An isoleucine sits on a strand at the heart of this site, with nonpolar side chains from a nanobody (VHH) gathered around it. It belongs to the target, a DUF3389 domain-containing protein from Shewanella. All structures here are predicted, and every outcome is inferred from them, not measured.

Target: MVINFSQGKVILSQFEVQVRFNTSGITMYAMVEDIKFIDDALIMHADAGAVRWSLKLDSSEQIAMIREELGV

Starting nanobody: QVQLQESGGGVVGPGGSLRLACAFSGRTFGLDFVAWFRQTPGEERDFVAAIEWRTGTPSYGDFVEGRFTITRDNAKNTVNLQMNFLKPEDTADYYCAAIDLKRSGGSFQYWGQGTQVTVSS

Co-folded model of the target and the binder:
């Protein structure tokens, strides 16, 4: 499943999340088990210890769609 | 347990600047994010800015439009919000909040008491 947002795409699979940005060649990657959301700030956060990232999304609807797809 | 205290609120004219500070006491290890929110009476809280505790990486609400800057000062144990080009619509109570994602389902757990910002024409 692919969810578009203002800075690029969130690509969801059964076990993984990828984020691809419109203007760079950067792809961020995380396992679903390492994903947590901060709903009030519209942040998707990944923490696998050595690799950590966060992404601000545009709307609560996008967060809800991601949560539903991932089952979290 | 961490405790948060805001300071730096006040009254300023349009186009003015204010610098808010959020001071921490108690344990801060294990925090993941610190954020600023604002609220006008009778309305829901608006997200203003967040900073990732360990990296200092900021994020901002859309209405900020480059006018505010969130930073962490490790030496003073504060998180600061520099607010520039203030508009009357920025008038609100400003709250800092903190979250430990290992202990939370995604809601901020620790809140300050707020500091009033008033932008008068």
């Amino acid at each position: 499943m692919v969810i578009n947002f203002s800075q690029g795409k969130v690509i969801l699979s059964q076990f993984e999340v990828q984020v691809r940005f419109n203007t760079s060649g950067i792809t961020m990657y995380a396992m679903v088990e390492d994903i947590k959301f901060i709903d009030d700030a519209l942040i998707m956060h990944a923490d696998a210890g050595a690799v950590r990232w966060s992404l601000k999304l545009d709307s609560s609807e996008q967060i809800a769609m991601i949560r539903e797809e991932l089952g979290v | 347990q961490v405790q948060l205290q805001e300071s730096g609120g006040g009254v300023v004219g349009p186009g003015g600047s204010l610098r808010l500070a959020c001071a921490f006491s108690g344990r801060t290890f294990g925090l993941d994010f610190v954020a600023w929110f604002r609220q006008t009476p009778g309305e829901e809280r608006d997200f203003v800015a967040a900073i990732e505790w360990r990296t200092g990486t900021p994020s901002y609400g859309d209405f900020v439009e480059g006018r505010f800057t969130i930073t962490r000062d490790n030496a003073k144990n504060t998180v600061n919000l520099q607010m520039n080009f203030l508009k009357p619509e920025d008038t609100a109570d400003y709250y800092c909040a903190a979250i430990d994602l290992k202990r939370s389902g995604g809601s901020f757990q620790y809140w300050g008491q707020g500091t009033q910002v008033t932008v008068s024409s």

Numbering runs sequentially along each chain and follows no antibody scheme. The isoleucine is target Ile38, covered by binder Phe33 in CDR1 and Ile99, Leu101 and Phe108 in CDR3. Binder framework residues Phe37 and Phe47 rest on target Asp40 and Ala41, and binder Asp62 forms a salt bridge with target Lys56. CDR2 faces target Arg52. Each candidate is built from and compared with the reference, the best design so far, beginning with this nanobody.

## Candidate 1: T57S and G105K

Binder Thr57 in CDR2 has no stable contact, while Gly105 in CDR3 grazes target Phe37 and Arg67. With serine and lysine in their places, the candidate outperforms the start in silico and becomes the reference. Ser57 stays off the target, but the backbones of binder Lys105 and Phe108 gain hydrogen bonds to target Arg67 and Asp40, respectively. CDR3 may be better seated, though neither mutation can be credited alone.

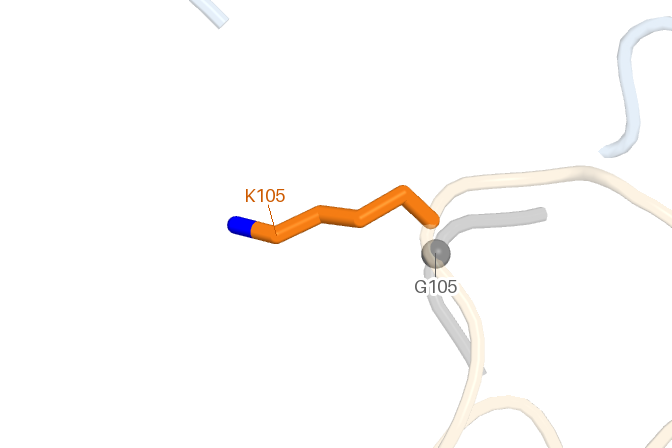
G105K is shown with no target residue near enough to draw; close-ups color the old side chain gray, the new one orange and target residues blue. These views use one predicted model apiece and draw its polar contacts as dashes; the description keeps to bonds found in a majority of the models.

## Candidate 2: R54D, G106N and S107A

Binder Arg54 in CDR2 lies near the like charge of target Arg52. In CDR3, Gly106 bonds backbone to backbone with target Asp39, and Ser107 brushes target Asp40. The combination is disfavored by the calculation. Binder Asp54 gains a salt bridge to target Arg52, and Asn106 adds a hydrogen bond to target Asp39. However, Ala107 makes no lasting contact, the backbone bonds gained in candidate 1 disappear, and Phe108 lifts off target Asp40. Those losses plausibly outweigh the gains.

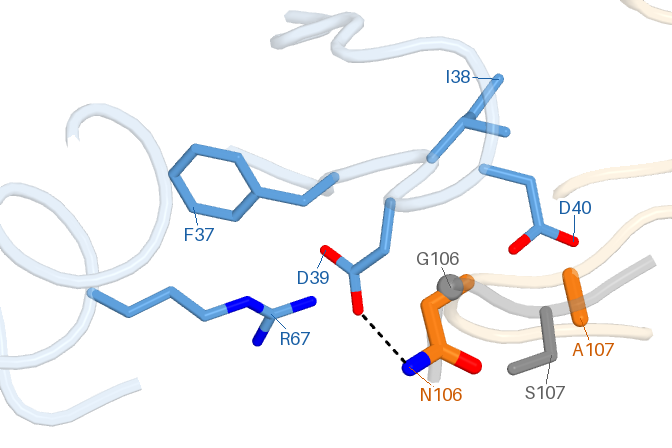
G106N and S107A are shown with target Phe37, Ile38, Asp39, Asp40 and Arg67.

## Candidate 3: K105W

Tryptophan replaces binder Lys105, whose backbone bonds to target Arg67. This candidate is expected to be a weaker binder. The indole lies against target Lys36 and Arg67, and binder Gly106 gains a backbone bond to target Phe37, but the backbone bonds from binder positions 105 and 108 are lost again. Accommodating the large ring probably shifts the loop.

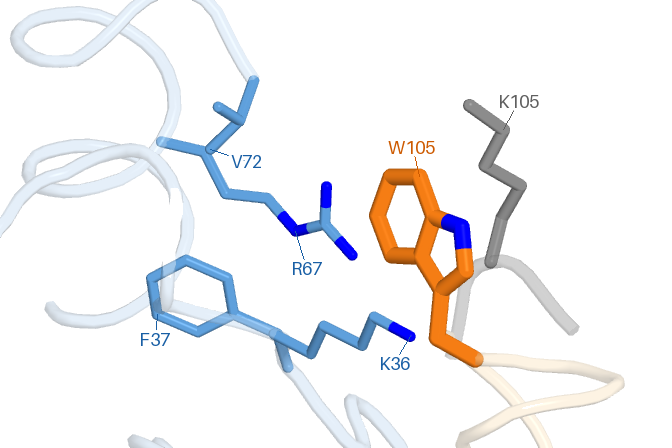
K105W is shown with target Lys36, Phe37, Arg67 and Val72.

## Candidate 4: R54E and K105G

Binder Arg54, near target Arg52, becomes glutamate, and Lys105, bonded to target Arg67, returns to glycine. The calculation finds little difference, so the reference stays. Glu54 rests against target Arg52 without a salt bridge, and Gly105 keeps the backbone bond. That bond evidently does not require lysine, although the two mutations could have offsetting effects.

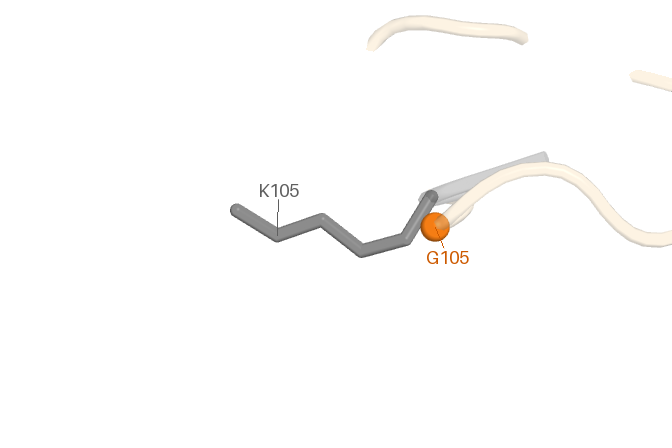
K105G is shown, with no target residue within drawing range.

## Candidate 5: R103T

Binder Arg103 in CDR3 has no consistent partner on the target. Threonine here is favored by the calculation and is carried forward. It makes no contact either, but binder Glu52 now forms a salt bridge with target Arg52, while binder Asp62 comes near the like charge of target Asp58. The benefit seems indirect, perhaps from removing a positive charge from a binder that faces several basic residues.

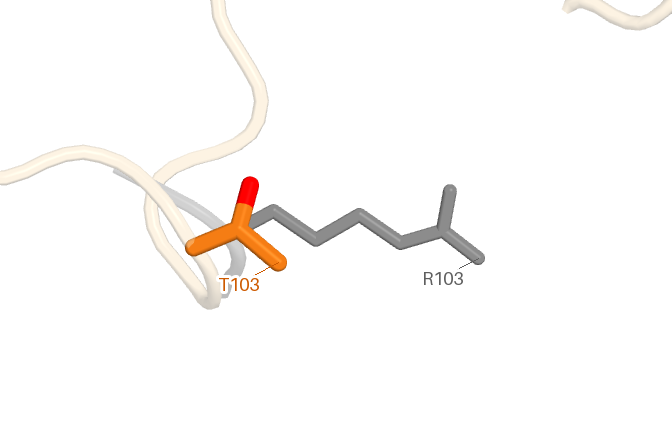
R103T is shown, with no target residue near enough to include.

## Candidate 6: F33N, G106K and F108W

Binder Phe33 lies on target Ile38 and His45, Gly106 bonds to the backbone of target Asp39 and Asp40, and Phe108 contacts target Ile38 and Asp40. Replacing them together gives a candidate that underperforms severely in silico. The nanobody can no longer be placed reliably, so there are no new contacts to interpret. Both the cover over target Ile38 and the backbone pairing may suffer, but the mutations cannot be judged separately.

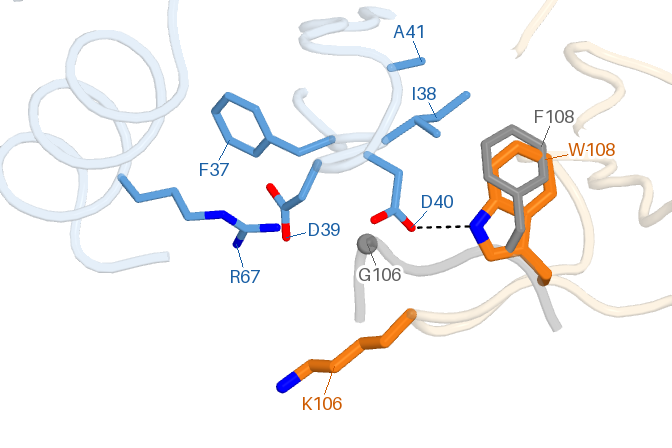
F108W and G106K are shown with target Phe37, Ile38, Asp39, Asp40, Ala41 and Arg67.

## Candidate 7: E52D

This mutation shortens binder Glu52, the CDR2 salt bridge partner of target Arg52, by one methylene. The result is expected to be a stronger binder and becomes the reference. Asp52 keeps the bridge, binder Asp32 forms another to the same arginine, and binder Arg54 settles against it too. Binder Phe33 also reaches target Ser54. The shorter acid likely lets CDR1 and CDR2 draw closer to the target.

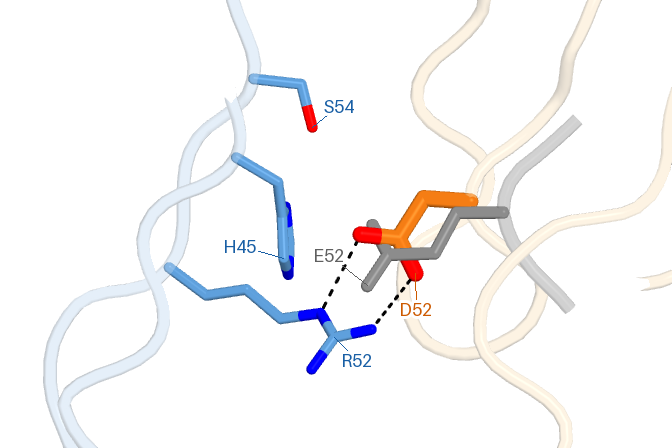
E52D is shown with target His45, Arg52 and Ser54.

## Candidate 8: F33Y, R54I and F108L

Binder Phe33 touches target Ile38, His45 and Ser54, and binder Arg54 leans on target Arg52 despite their shared charge. Binder Phe108 contacts target Ile38 and Asp40, with a backbone bond to the latter. The calculation favors the new set, and all three mutations are kept.

Tyr33 preserves the ring's packing and adds a hydrogen bond to target His45. Ile54 lies against target Arg52 without repelling it. Leu108 only skims its predecessor's partners, while binder Leu101 trades contact with target Ile38 for a backbone bond to target Lys36. The added bonds and relieved repulsion are plausible reasons, but no mutation is isolated.

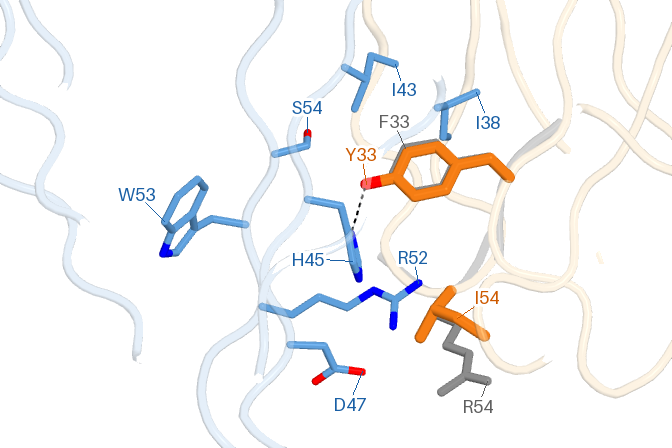
F33Y and R54I are shown with target residues including Ile38, His45, Arg52 and Ser54.

## Candidate 9: G30D

Aspartate replaces binder Gly30, a CDR1 residue with no regular target contact. The candidate performs about as well as the reference in silico and is not adopted. Asp30 also finds no partner, which suggests that an extra acid does little at this position.

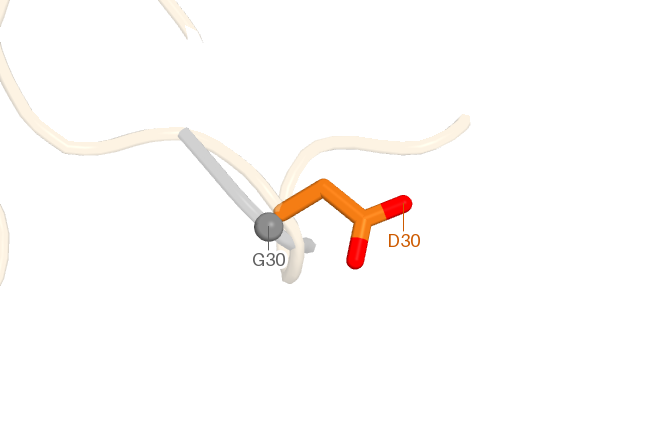
G30D is shown, with no target residue close enough to draw.

## Candidate 10: I99L

Binder Ile99 in CDR3, which presses on target Ile38, is exchanged for its isomer leucine. The mutation is strongly disfavored by the calculation. Leu99 still touches the same residue, so the contacts do not explain the drop. One possibility is that isoleucine's beta branch supports the shape of the loop.

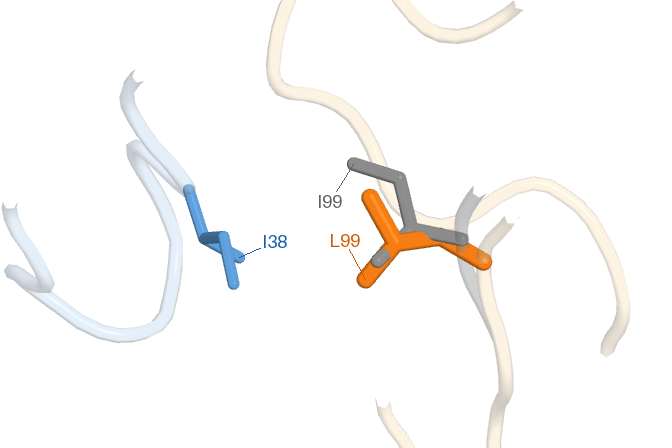
I99L is shown with target Ile38.

## Candidate 11: G106P

Proline replaces binder Gly106, whose backbone pairs with that of target Asp39. This candidate is expected to be a much weaker binder. Pro106 holds no stable contact, binder Lys105 loses its bond to target Arg67, and binder Asp32 approaches the like charge of target Asp47. Proline lacks an amide hydrogen and restricts backbone angles, and either property could disrupt the pairing.

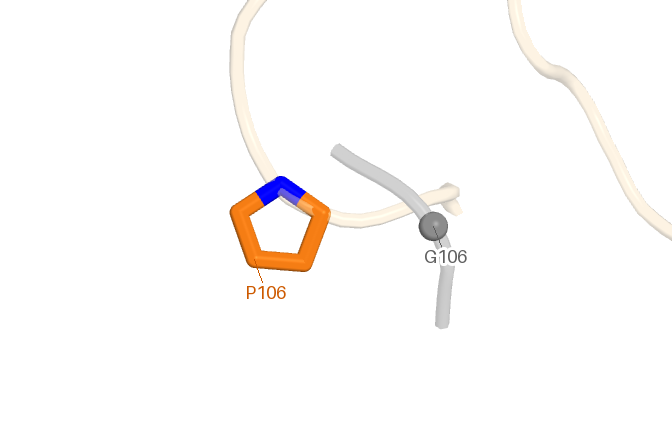
G106P is shown with the old binder laid onto the new pose and no target residue near enough to draw.

## Candidate 12: G106V

The same glycine, backbone partner of target Asp39, now becomes valine. The candidate underperforms by a wide margin in silico. As with proline, the bonds to target Asp39 and Arg67 vanish, and binder Asp32 nears target Asp47. Valine has an amide hydrogen, so the shared problem is more likely bulk or stiffness next to the backbone. Asparagine, which lacks a beta branch, retains the pairing in candidate 2.

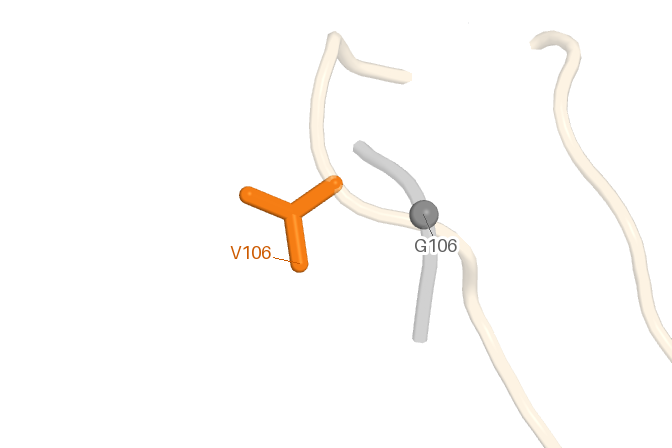
G106V is shown with the old binder superimposed on the new pose and no target residue in drawing range.

## Candidate 13: L101Y

Binder Leu101 in CDR3 nestles against target Lys36 and His45, with a backbone bond to that lysine. Tyrosine here is heavily disfavored by the calculation. No dependable arrangement of the complex emerges, leaving the cause uncertain, though a long, rigid ring with a polar tip may not fit the space.

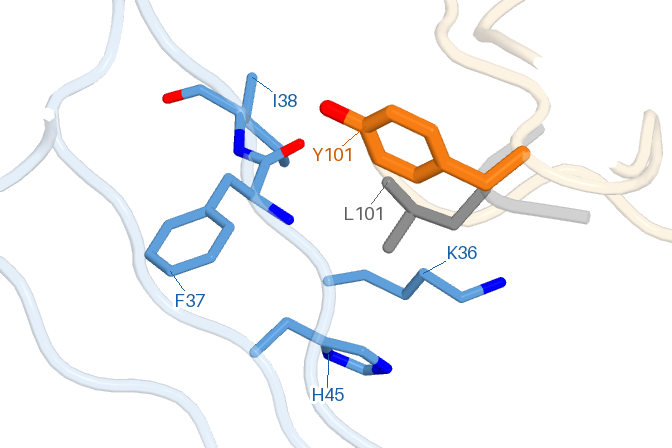
L101Y is laid onto the earlier design's pose, with target Lys36, Phe37, Ile38 and His45.

## Candidate 14: Y33R

Arginine replaces binder Tyr33, which covers target Ile38, His45 and Ser54 and hydrogen-bonds to the histidine. A far weaker binder is expected, and the prediction settles on no trustworthy placement. The likely costs are losing the aromatic surface and adding a positive charge near target Arg52. Candidate 6 also lacks this ring, though it carries other mutations.

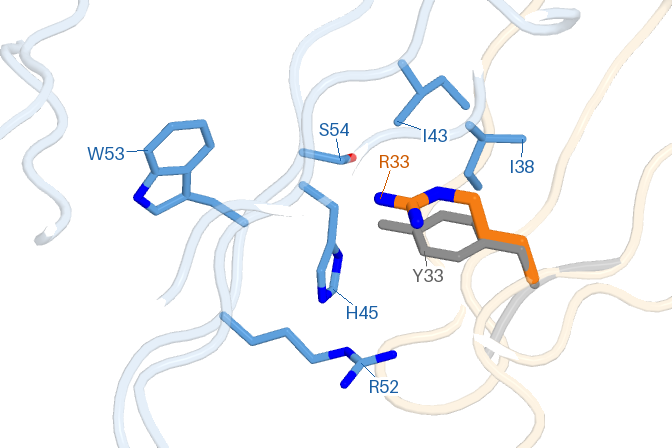
Y33R is laid onto the earlier design's pose, with target residues including Ile38, His45, Arg52 and Ser54.

## Candidate 15: T55Q

Binder Thr55 in CDR2, in light contact with target Arg52, becomes glutamine. The candidate comes out roughly level in silico, and threonine stays. Gln55 lies along that arginine and hydrogen-bonds to its backbone. The cost of ordering and desolvating a flexible polar side chain may cancel the gain.

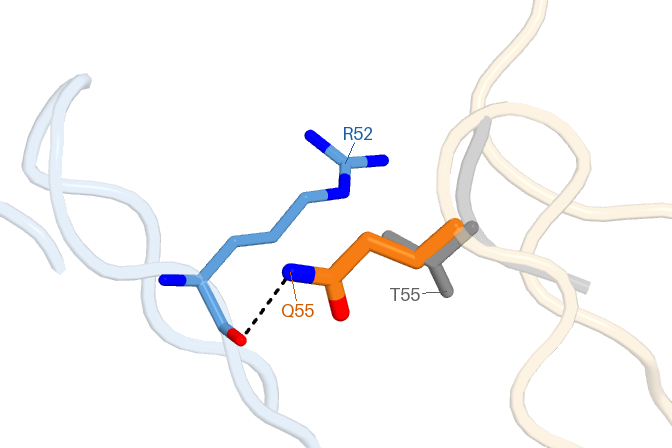
T55Q is shown with target Arg52.

## Candidate 16: W53L

Binder Trp53 in CDR2 has no persistent target contact. With leucine here, the candidate outperforms the reference in silico and replaces it. Leu53 likewise stays clear of the target, while binder Ser59 gains contact with target Ile43. The smaller residue may let CDR2 settle differently, but the contacts offer little further explanation.

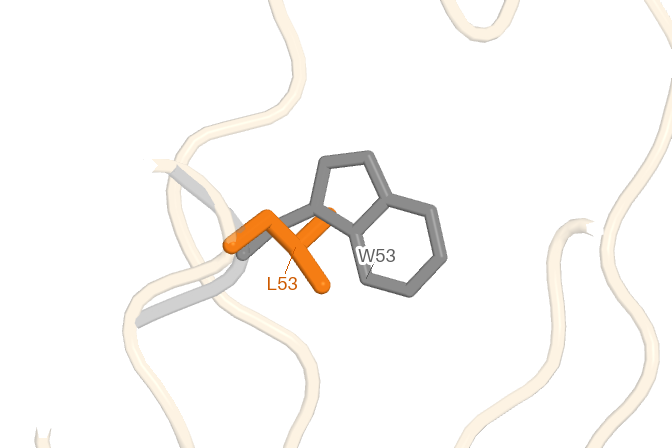
W53L is shown, with no target residue close enough to appear.

## Candidate 17: L101F

Phenylalanine replaces binder Leu101, which touches target His45 and Lys36 and bonds to the lysine through its backbone. The mutation is disfavored by the calculation, so leucine remains. Phe101 keeps both packing partners and adds target Ile38, yet loses the backbone bond. Together with the tyrosine result, this suggests that an aromatic ring fits poorly here, even when it touches more of the target.

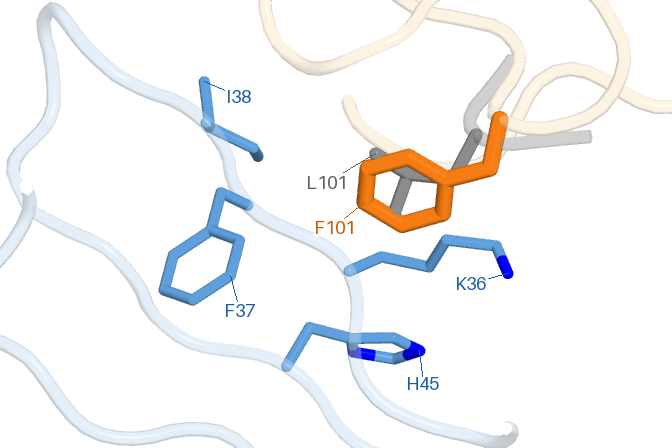
L101F is shown with target Lys36, Phe37, Ile38 and His45.

## What the target wants

The best design is candidate 16, carrying F33Y, E52D, W53L, R54I, T57S, R103T, G105K and F108L. Its interface is predicted with confidence, and it is expected to be a far stronger binder than the start.

Final nanobody: QVQLQESGGGVVGPGGSLRLACAFSGRTFGLDYVAWFRQTPGEERDFVAAIDLITGSPSYGDFVEGRFTITRDNAKNTVNLQMNFLKPEDTADYYCAAIDLKTSKGSLQYWGQGTQVTVSS

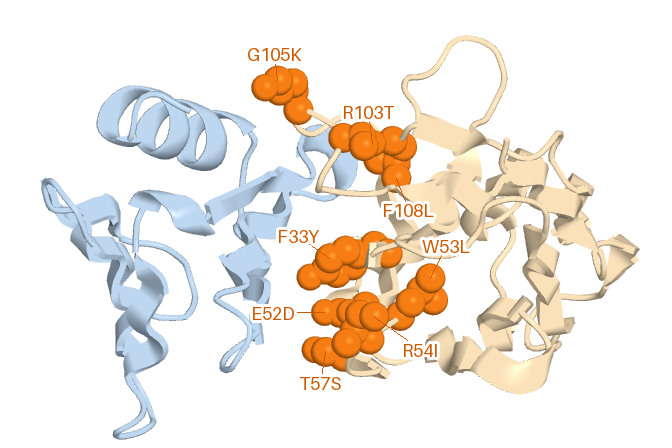
The whole final complex is shown with the target pale blue, the binder pale orange and side chains that differ from the start as orange spheres.

The predictions favor a closely fitted, mostly nonpolar cover over target Ile38 and His45, supplied by binder Tyr33, Ile99, Leu101 and Leu108. Position 33 appears to need an aromatic ring, with tyrosine also offering a hydrogen bond. Position 99 prefers isoleucine to leucine, and position 101 prefers leucine to either aromatic tried. CDR3 also holds target Lys36, Asp39 and Arg67 through its backbone, an arrangement best served by glycine at binder position 106.

Around target Arg52, the favored designs place short acids at binder positions 32 and 52, and the best adds uncharged packing from Ile54. The binder's framework phenylalanines and the salt bridge from Asp62 to target Lys56 persist, though no mutation tests them. Just outside the interface, the smaller Leu53 and Thr103 are favored in the binder.

The predictions argue against arginine at binder position 33, tryptophan at 105, and proline or valine at 106. More broadly, they disfavor new side-chain contacts that come at the expense of CDR3's backbone bonds to target Lys36 or Arg67.